# Reading an antibody interface with an ABM domain-containing protein

The target is an ABM domain-containing protein from Actinomycetes: MSYVLRAEWTIGEGHTDTVLKALAELGPLSRREPGNKIYQPYQAPDRPDVIHIFEVYEDESAFQAHIDSDHYQRLVIGTVAPLLVDRQRAVFHTLDL

The starting antibody Fv, with heavy chain (HC) and light chain (LC) each numbered sequentially: VH: DVQLQESGPSLVKPSQTLSLTCSVTGDSIDKGRWSWIRKFPGNRLEYMGYVFGKRHTNYNPSLKSRISITRDTSKNQYYLDLNSVTTEDTATYYCANGGGDYWGQGTLVTVSA VL: DIVLTQSPATLSVTPGNSVSLSCRASQSIEGFVHWYQQKSHESPRLLIKATRFLESGIPSRFSGSGSGTDFTLSINSVETEDFGMYFCQQFFDFPYTFGGGTKLEIK

Predicted complex (target, then binder):
Amino acid sequence: MSYVLRAEWTIGEGHTDTVLKALAELGPLSRREPGNKIYQPYQAPDRPDVIHIFEVYEDESAFQAHIDSDHYQRLVIGTVAPLLVDRQRAVFHTLDL
Amino acid sequence: DVQLQESGPSLVKPSQTLSLTCSVTGDSIDKGRWSWIRKFPGNRLEYMGYVFGKRHTNYNPSLKSRISITRDTSKNQYYLDLNSVTTEDTATYYCANGGGDYWGQGTLVTVSA
Amino acid sequence: DIVLTQSPATLSVTPGNSVSLSCRASQSIEGFVHWYQQKSHESPRLLIKATRFLESGIPSRFSGSGSGTDFTLSINSVETEDFGMYFCQQFFDFPYTFGGGTKLEIK
């Protein structure tokens, strides 16, 4: 059973390029975490200001390690968060099928 | 510059529906999040809910079956409907954008028999 | 729901002195906290986004800090225009919630 996150960021006007630049750095760093299985940002073609992130971790403690990482603190909290007008996060578990 | 303005009745009777309008100028409500927040006597603030995009709404569970937030993009307005009000719904009602940097002036609604 | 506890409820200060206002969350909200000021008969005014980022037009005497569950709004050299209510608000998880407020008043 793996720990699944689906995050959604709504970006303030004029800040999309800055957030995408942050994600370009954050993505590879997140995928290198020992407990990360997937880190994939995506967006709808007609809504570039809304970024979705599909994330899979080995367990909840691996997700907590992601939250505690230097790259999360610097890039998500330090760069992206003040540029958002909305954010949401939902937790799921993989099914053993 | 973005401006929000609440309008609607200042007095509503118990069991009726409270209906408010937020008129927005300087930005389009087609995108982003548009919220209703209320402040009770005693300075307690409650985030009531929001509309986002074309079909996403989210409502505070404390209000769930009583609240509806809708919009009319042709008028650049969005609306609050709160059903079955009681005196405990007496508050100042604000509309605000998703980032919280623009708020309406607030409208006091009193629920009294 | 995530509960935000603000302390003190009232803070009396002489203009020119510095103060710190506390906001404590019932669970980690990482850094997803806004701070608002509300003066009598006015709408809330956003001061600080995401723990520490000053909103445009806000004086530099305001600053924010914290992480996890423990957040602080600091006002260096309080001015008479700063008196009023201060609220923290989390935007970590819905429903978003506000603290109970701290009233900053003249000593």

Every structure and outcome here is a computed prediction, untested by experiment.

## 1. LC G31R

Does binding get worse or better with LC G31R? Worse, most likely, than with the starting design, our incumbent. This CDR-L1 glycine just grazes target I77, and with arginine the model cannot place the antibody reliably. A long, charged side chain may not fit beside that hydrophobic residue.

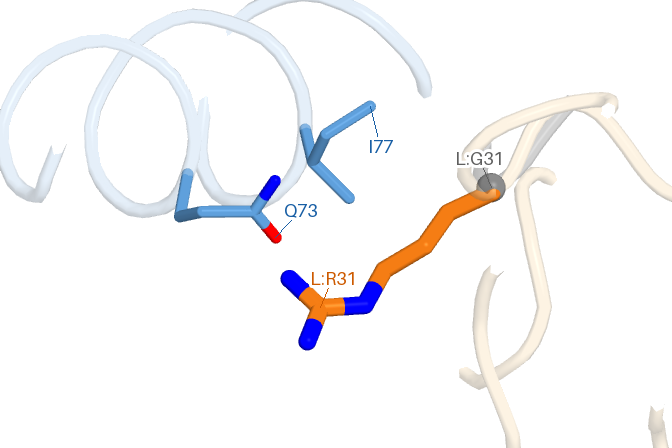
LC G31R laid onto the incumbent's pose near target Q73 and I77, with the old side chain gray, the new one orange and target residues blue. Only one of the repeated predictions is pictured each time, with dashes for its possible hydrogen bonds; the text follows the consensus of the predictions, so the two can differ.

## 2. LC G31P

Does LC G31P affect how the antibody binds? It seems to: predicted binding weakens. The light touch on target I77 again gives way to an uncertain pose. Arginine and proline both add bulk and restrict the backbone, so the loop may need glycine's small size or its flexibility.

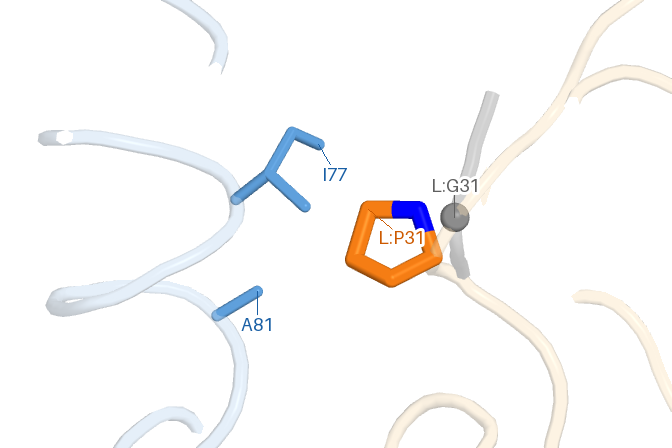
LC G31P with target I77 and A81.

## 3. HC R33Y/LC F92E

What does HC R33Y/LC F92E do to the interaction? It is predicted to loosen it. In the incumbent, HC R33 of CDR-H1 forms a salt bridge with target D86 and a hydrogen bond to the V85 backbone. LC F92 of CDR-L3 lies against target R87 and bonds to it through its own backbone. The mutant has no dependable pose, and either replacement could be responsible.

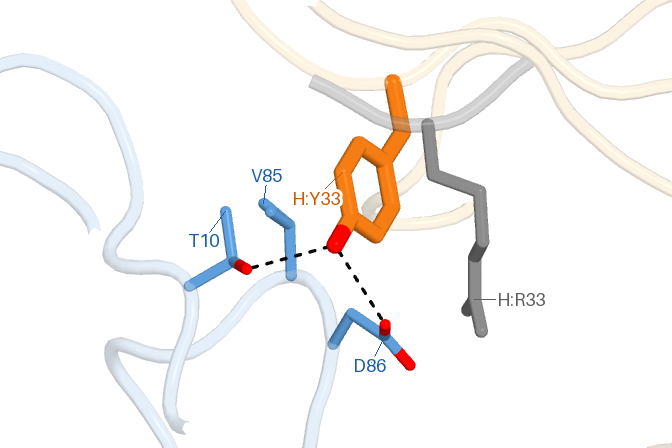
HC R33Y with target T10, V85 and D86.

## 4. LC F92N

Is binding worse or better with LC F92N? Most likely neither, so the incumbent stays. Asparagine keeps the backbone hydrogen bond to target R87 and trades the ring's packing for another hydrogen bond to that residue. Apparently a polar contact can stand in for the aromatic one here.

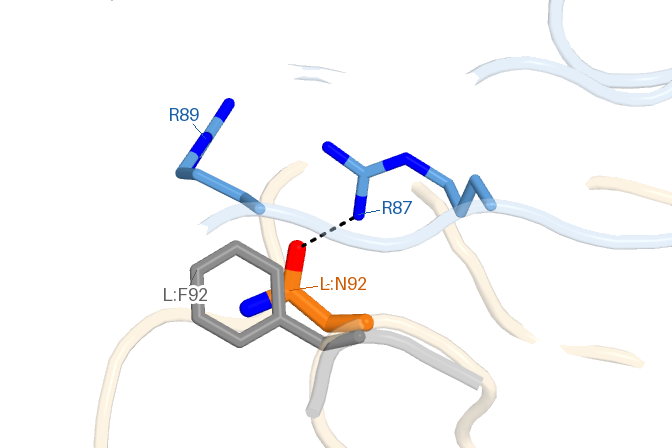
LC F92N with target R87 and R89.

## 5. LC F32S/Y96N

Does LC F32S/Y96N affect binding? It seems to: modelled binding weakens. LC F32 in CDR-L1 nestles against target I77, A81 and R87, while LC Y96 in CDR-L3 hydrogen-bonds to target D86 and the R87 backbone. With both shortened, no clear binding mode emerges. Lost packing, lost reach or both could explain it.

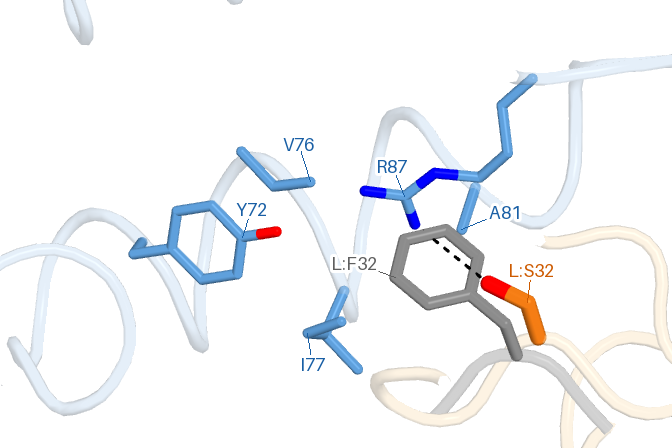
LC F32S with target Y72, V76, I77, A81 and R87.

## 6. LC A50Y

What does LC A50Y do to the interaction? It loosens it, by prediction. This CDR-L2 alanine sits against target A81 and P82, and the tyrosine mutant finds no convincing pose. A space that suits a methyl group probably cannot take a ring.

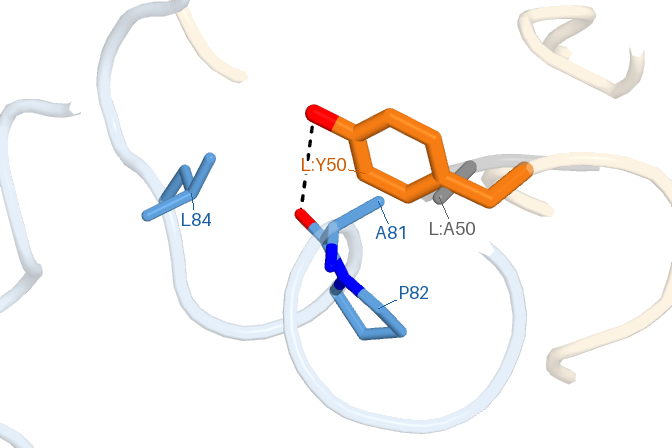
LC A50Y with target A81, P82 and L84.

## 7. LC E30K/R52T

Does binding get worse or better with LC E30K/R52T? Far worse, most likely. LC E30 in CDR-L1 rests on target I67 and Y72, hydrogen-bonds to Y72 and forms a salt bridge with R89. LC R52 in CDR-L2 only brushes target G78. The mutant's placement is uncertain. Putting a positive charge opposite target R89 is the natural suspect, though the replacements are not tested separately.

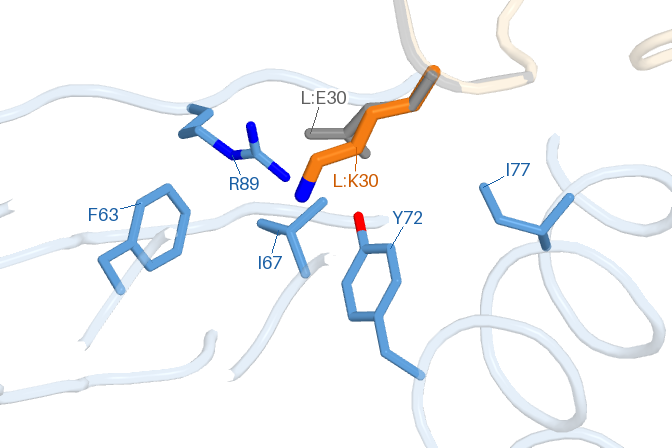
LC E30K laid onto the incumbent's pose near target I67, Y72 and R89.

## 8. HC G53D

Does HC G53D affect binding? It seems to: predicted binding improves greatly, and this mutant becomes the incumbent. The CDR-H2 glycine has no lasting contact with the target, whereas aspartate forms a salt bridge with R47 in a target loop. The gain plausibly comes from giving that positive charge a partner.

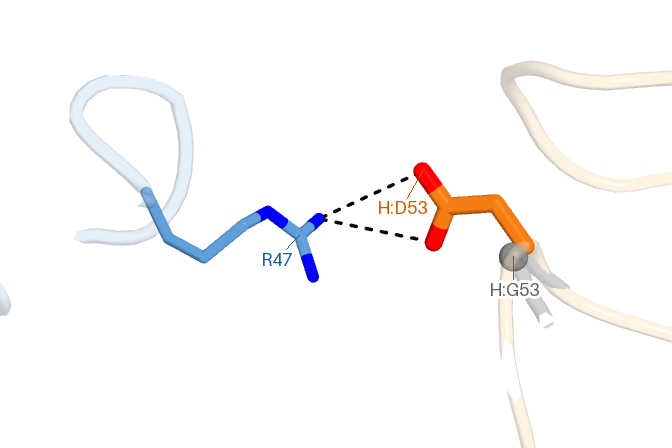
HC G53D with target R47, the earlier binder laid onto the mutant's pose.

## 9. HC H56F

What does HC H56F do to the interaction? It is predicted to loosen it greatly. The CDR-H2 histidine makes no consistent target contact. Phenylalanine meets target V85, but the antibody now sits in a different pose, so the new hydrophobic contact is not simply added to the old interface.

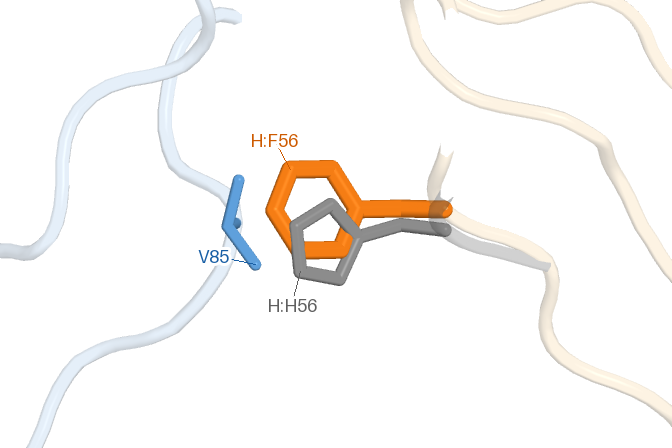
HC H56F with target V85, the earlier binder laid onto the mutant's pose.

## 10. LC F32L

Is binding worse or better with LC F32L? Much worse, most likely. Phenylalanine spans target I77, A81 and R87, and with leucine the model settles on no trustworthy arrangement. Hydrophobicity alone seems insufficient. A broad, flat ring probably fills this space better than a branched chain.

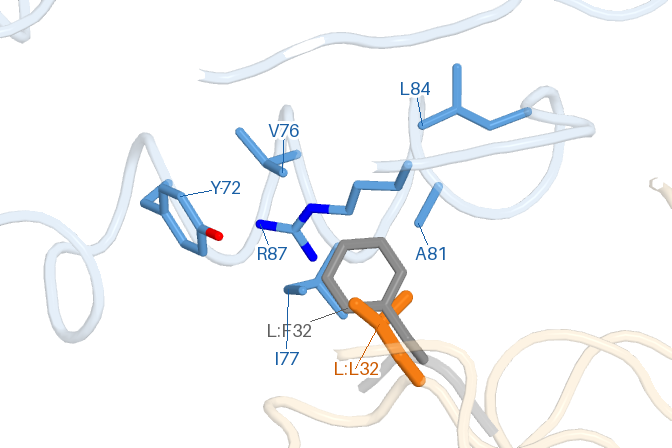
LC F32L with target Y72, I77, A81 and R87.

## 11. LC F53Y

Does LC F53Y affect binding? It seems to: modelled binding weakens sharply. Both rings at this CDR-L2 position lie against target G78 and P82, and tyrosine even adds a hydrogen bond to the G78 backbone. The contacts do not explain the loss, though stripping water from the hydroxyl might cost more than the bond returns.

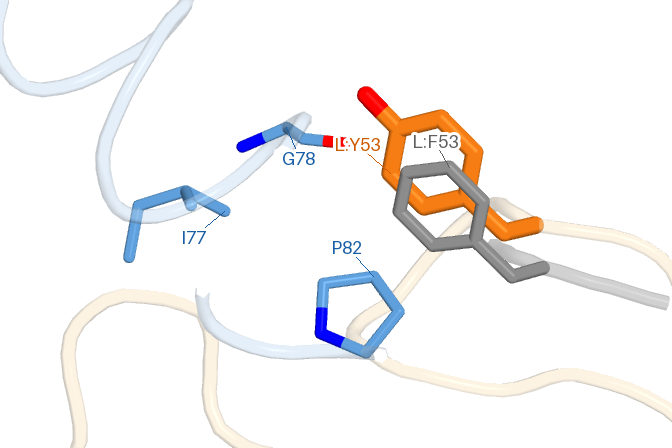
LC F53Y with target I77, G78 and P82.

## 12. LC F32Y/Y96S

What does LC F32Y/Y96S do to the interaction? The prediction is that it loosens. LC Y32 keeps the packing against target I77, A81 and R87 and adds a hydrogen bond to target Y72. LC S96, however, loses tyrosine's bond to target D86, presumably because it cannot reach. That loss may matter, but we cannot clear LC Y32 either.

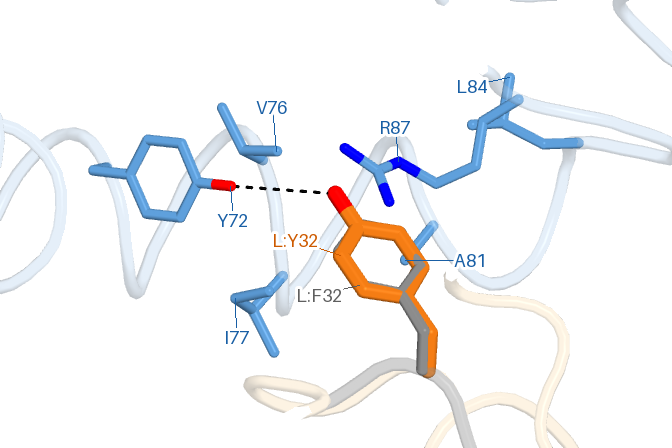
LC F32Y with target Y72, I77, A81 and R87.

## 13. HC F52Y

Does binding get worse or better with HC F52Y? Better, most likely, and the replacement joins HC G53D in the incumbent. The CDR-H2 phenylalanine leans on target T10, while tyrosine lies against target R47 and V50 and hydrogen-bonds to D49. Framework residue LC K49 also regains a bond to the target's P82 backbone. The hydroxyl seems well suited to this charged target loop.

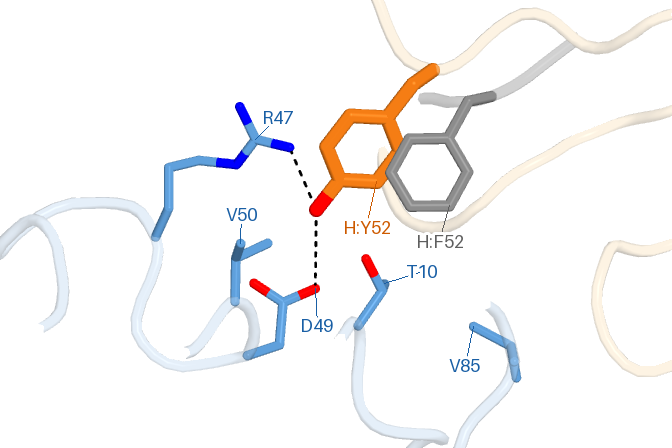
HC F52Y with target T10, R47, D49 and V50.

## 14. HC H56F

Does HC H56F affect binding now that HC Y52 is present? It seems to: predicted binding weakens greatly. Neither histidine nor phenylalanine holds a target contact here. Yet LC K49 and LC Y96 lose their bonds to the backbone of target P82 and R87, respectively, and LC F92 leaves target R89. Both tests suggest that this position influences how the whole antibody sits.

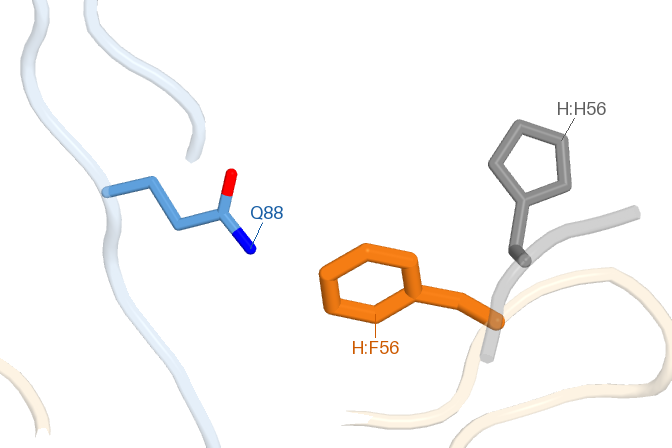
HC H56F with target Q88.

## 15. LC Y96E

What does LC Y96E do to the interaction? It is expected to loosen it greatly. Tyrosine hydrogen-bonds to target D86 and the R87 backbone, but glutamate keeps no regular contact and the pose changes. A carboxylate cannot donate a hydrogen bond, and target D86 probably repels it.

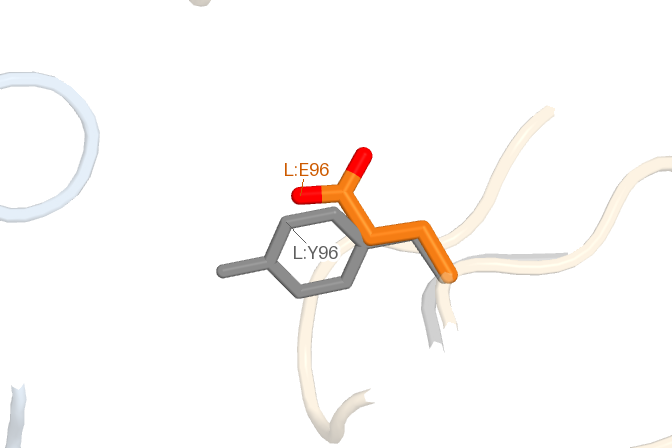
LC Y96E, with the earlier binder laid onto the mutant's pose and no target residue near enough to draw.

## 16. HC G32H/LC Y96R

Is binding worse or better with HC G32H/LC Y96R? Better, most likely, and both replacements enter the incumbent. LC R96 exchanges tyrosine's hydrogen bonds for a salt bridge with target D86 and a bond to the V85 backbone. In CDR-H1, HC H32 skims target E13, where glycine had no stable contact. HC R33 shifts its packing from target D86 to T10, and HC Y50 loses its bond to target Q88. Charge pairing with D86 is an attractive explanation, but neither replacement is tested alone.

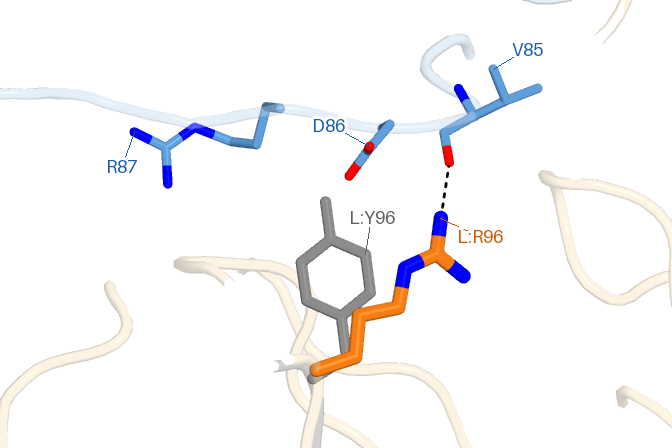
LC Y96R with target V85, D86 and R87.

## 17. HC R55K/LC F32Y

Does HC R55K/LC F32Y affect binding? It seems to: computed binding weakens. Neither residue at HC 55, in CDR-H2, engages the target consistently. LC Y32 again keeps its packing and bonds to target Y72. Meanwhile HC R33 gives up salt bridges with target E8 and D86 and a hydrogen bond to T10, pairing with D49 instead, and HC Y50 settles against target D86. This rearrangement may be the cost, whichever replacement causes it.

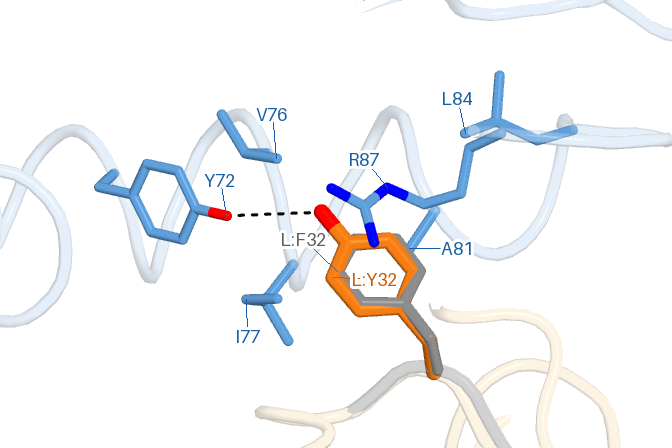
LC F32Y from the HC R55K/LC F32Y mutant, with target Y72, I77, A81 and R87.

## 18. HC K31S/LC F32Y

What does HC K31S/LC F32Y do to the interaction? It loosens it, in the model. The CDR-H1 lysine scarcely reaches target D49, while serine hydrogen-bonds to target E13. LC Y32 again adds its bond to target Y72, and HC Y50 meets target D86. But HC R33 loses its salt bridges with target E8 and D86, and LC R96 loses its own with D86. The new hydrogen bonds apparently do not compensate. Every mutant containing LC F32Y is predicted to bind worse, although none isolates it.

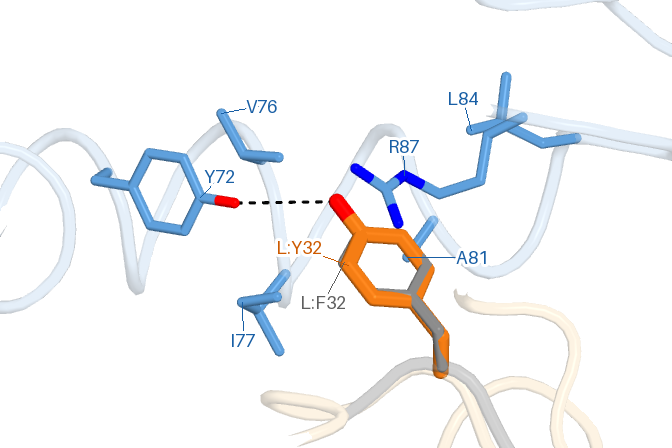
LC F32Y from the HC K31S/LC F32Y mutant, with target Y72, I77, A81 and R87.

## The resulting design

The best design overall carries HC G32H/F52Y/G53D and LC Y96R. It has a confidently modelled interface and is predicted to bind far better than the start.

Its sequence is: VH: DVQLQESGPSLVKPSQTLSLTCSVTGDSIDKHRWSWIRKFPGNRLEYMGYVYDKRHTNYNPSLKSRISITRDTSKNQYYLDLNSVTTEDTATYYCANGGGDYWGQGTLVTVSA VL: DIVLTQSPATLSVTPGNSVSLSCRASQSIEGFVHWYQQKSHESPRLLIKATRFLESGIPSRFSGSGSGTDFTLSINSVETEDFGMYFCQQFFDFPRTFGGGTKLEIK

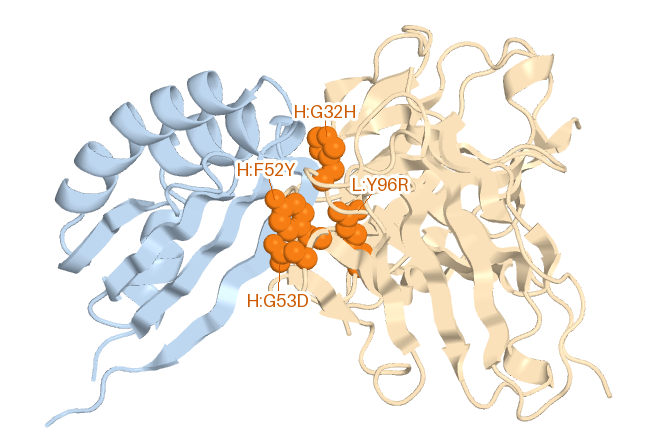
The whole final complex, with the target pale blue, the binder pale orange and side chains that differ from the start shown as orange spheres.

## What does this target want?

Along the target's strands, the predictions favor long, positive side chains: HC R33 serves target E8, T10 and D86, and LC R96 serves D86 and the V85 backbone. LC 92 bonds to target R87 through its backbone and accepts phenylalanine or asparagine.

Beside the target's R47 loop, they favor tyrosine at HC 52 and aspartate at HC 53. The aspartate's salt bridge appears when it is introduced, but it is not evident in the final model.

Against the target's helices, they favor close-fitting residues: phenylalanine at LC 32 and LC 53, alanine at LC 50 and glycine at LC 31. LC E30 supplies a negative charge that links target Y72 and R89, and LC K49 bonds to the target's P82 backbone.

The predictions argue against added bulk at LC 31 or LC 50, leucine at LC 32, tyrosine at LC 53, an acid at LC 96 and phenylalanine at HC 56. Mutants with paired replacements also cast doubt on lysine at LC 30, serine or tyrosine at LC 32 and short side chains at LC 96. They suggest that an extra hydrogen bond is a poor trade for the salt bridges around target D86.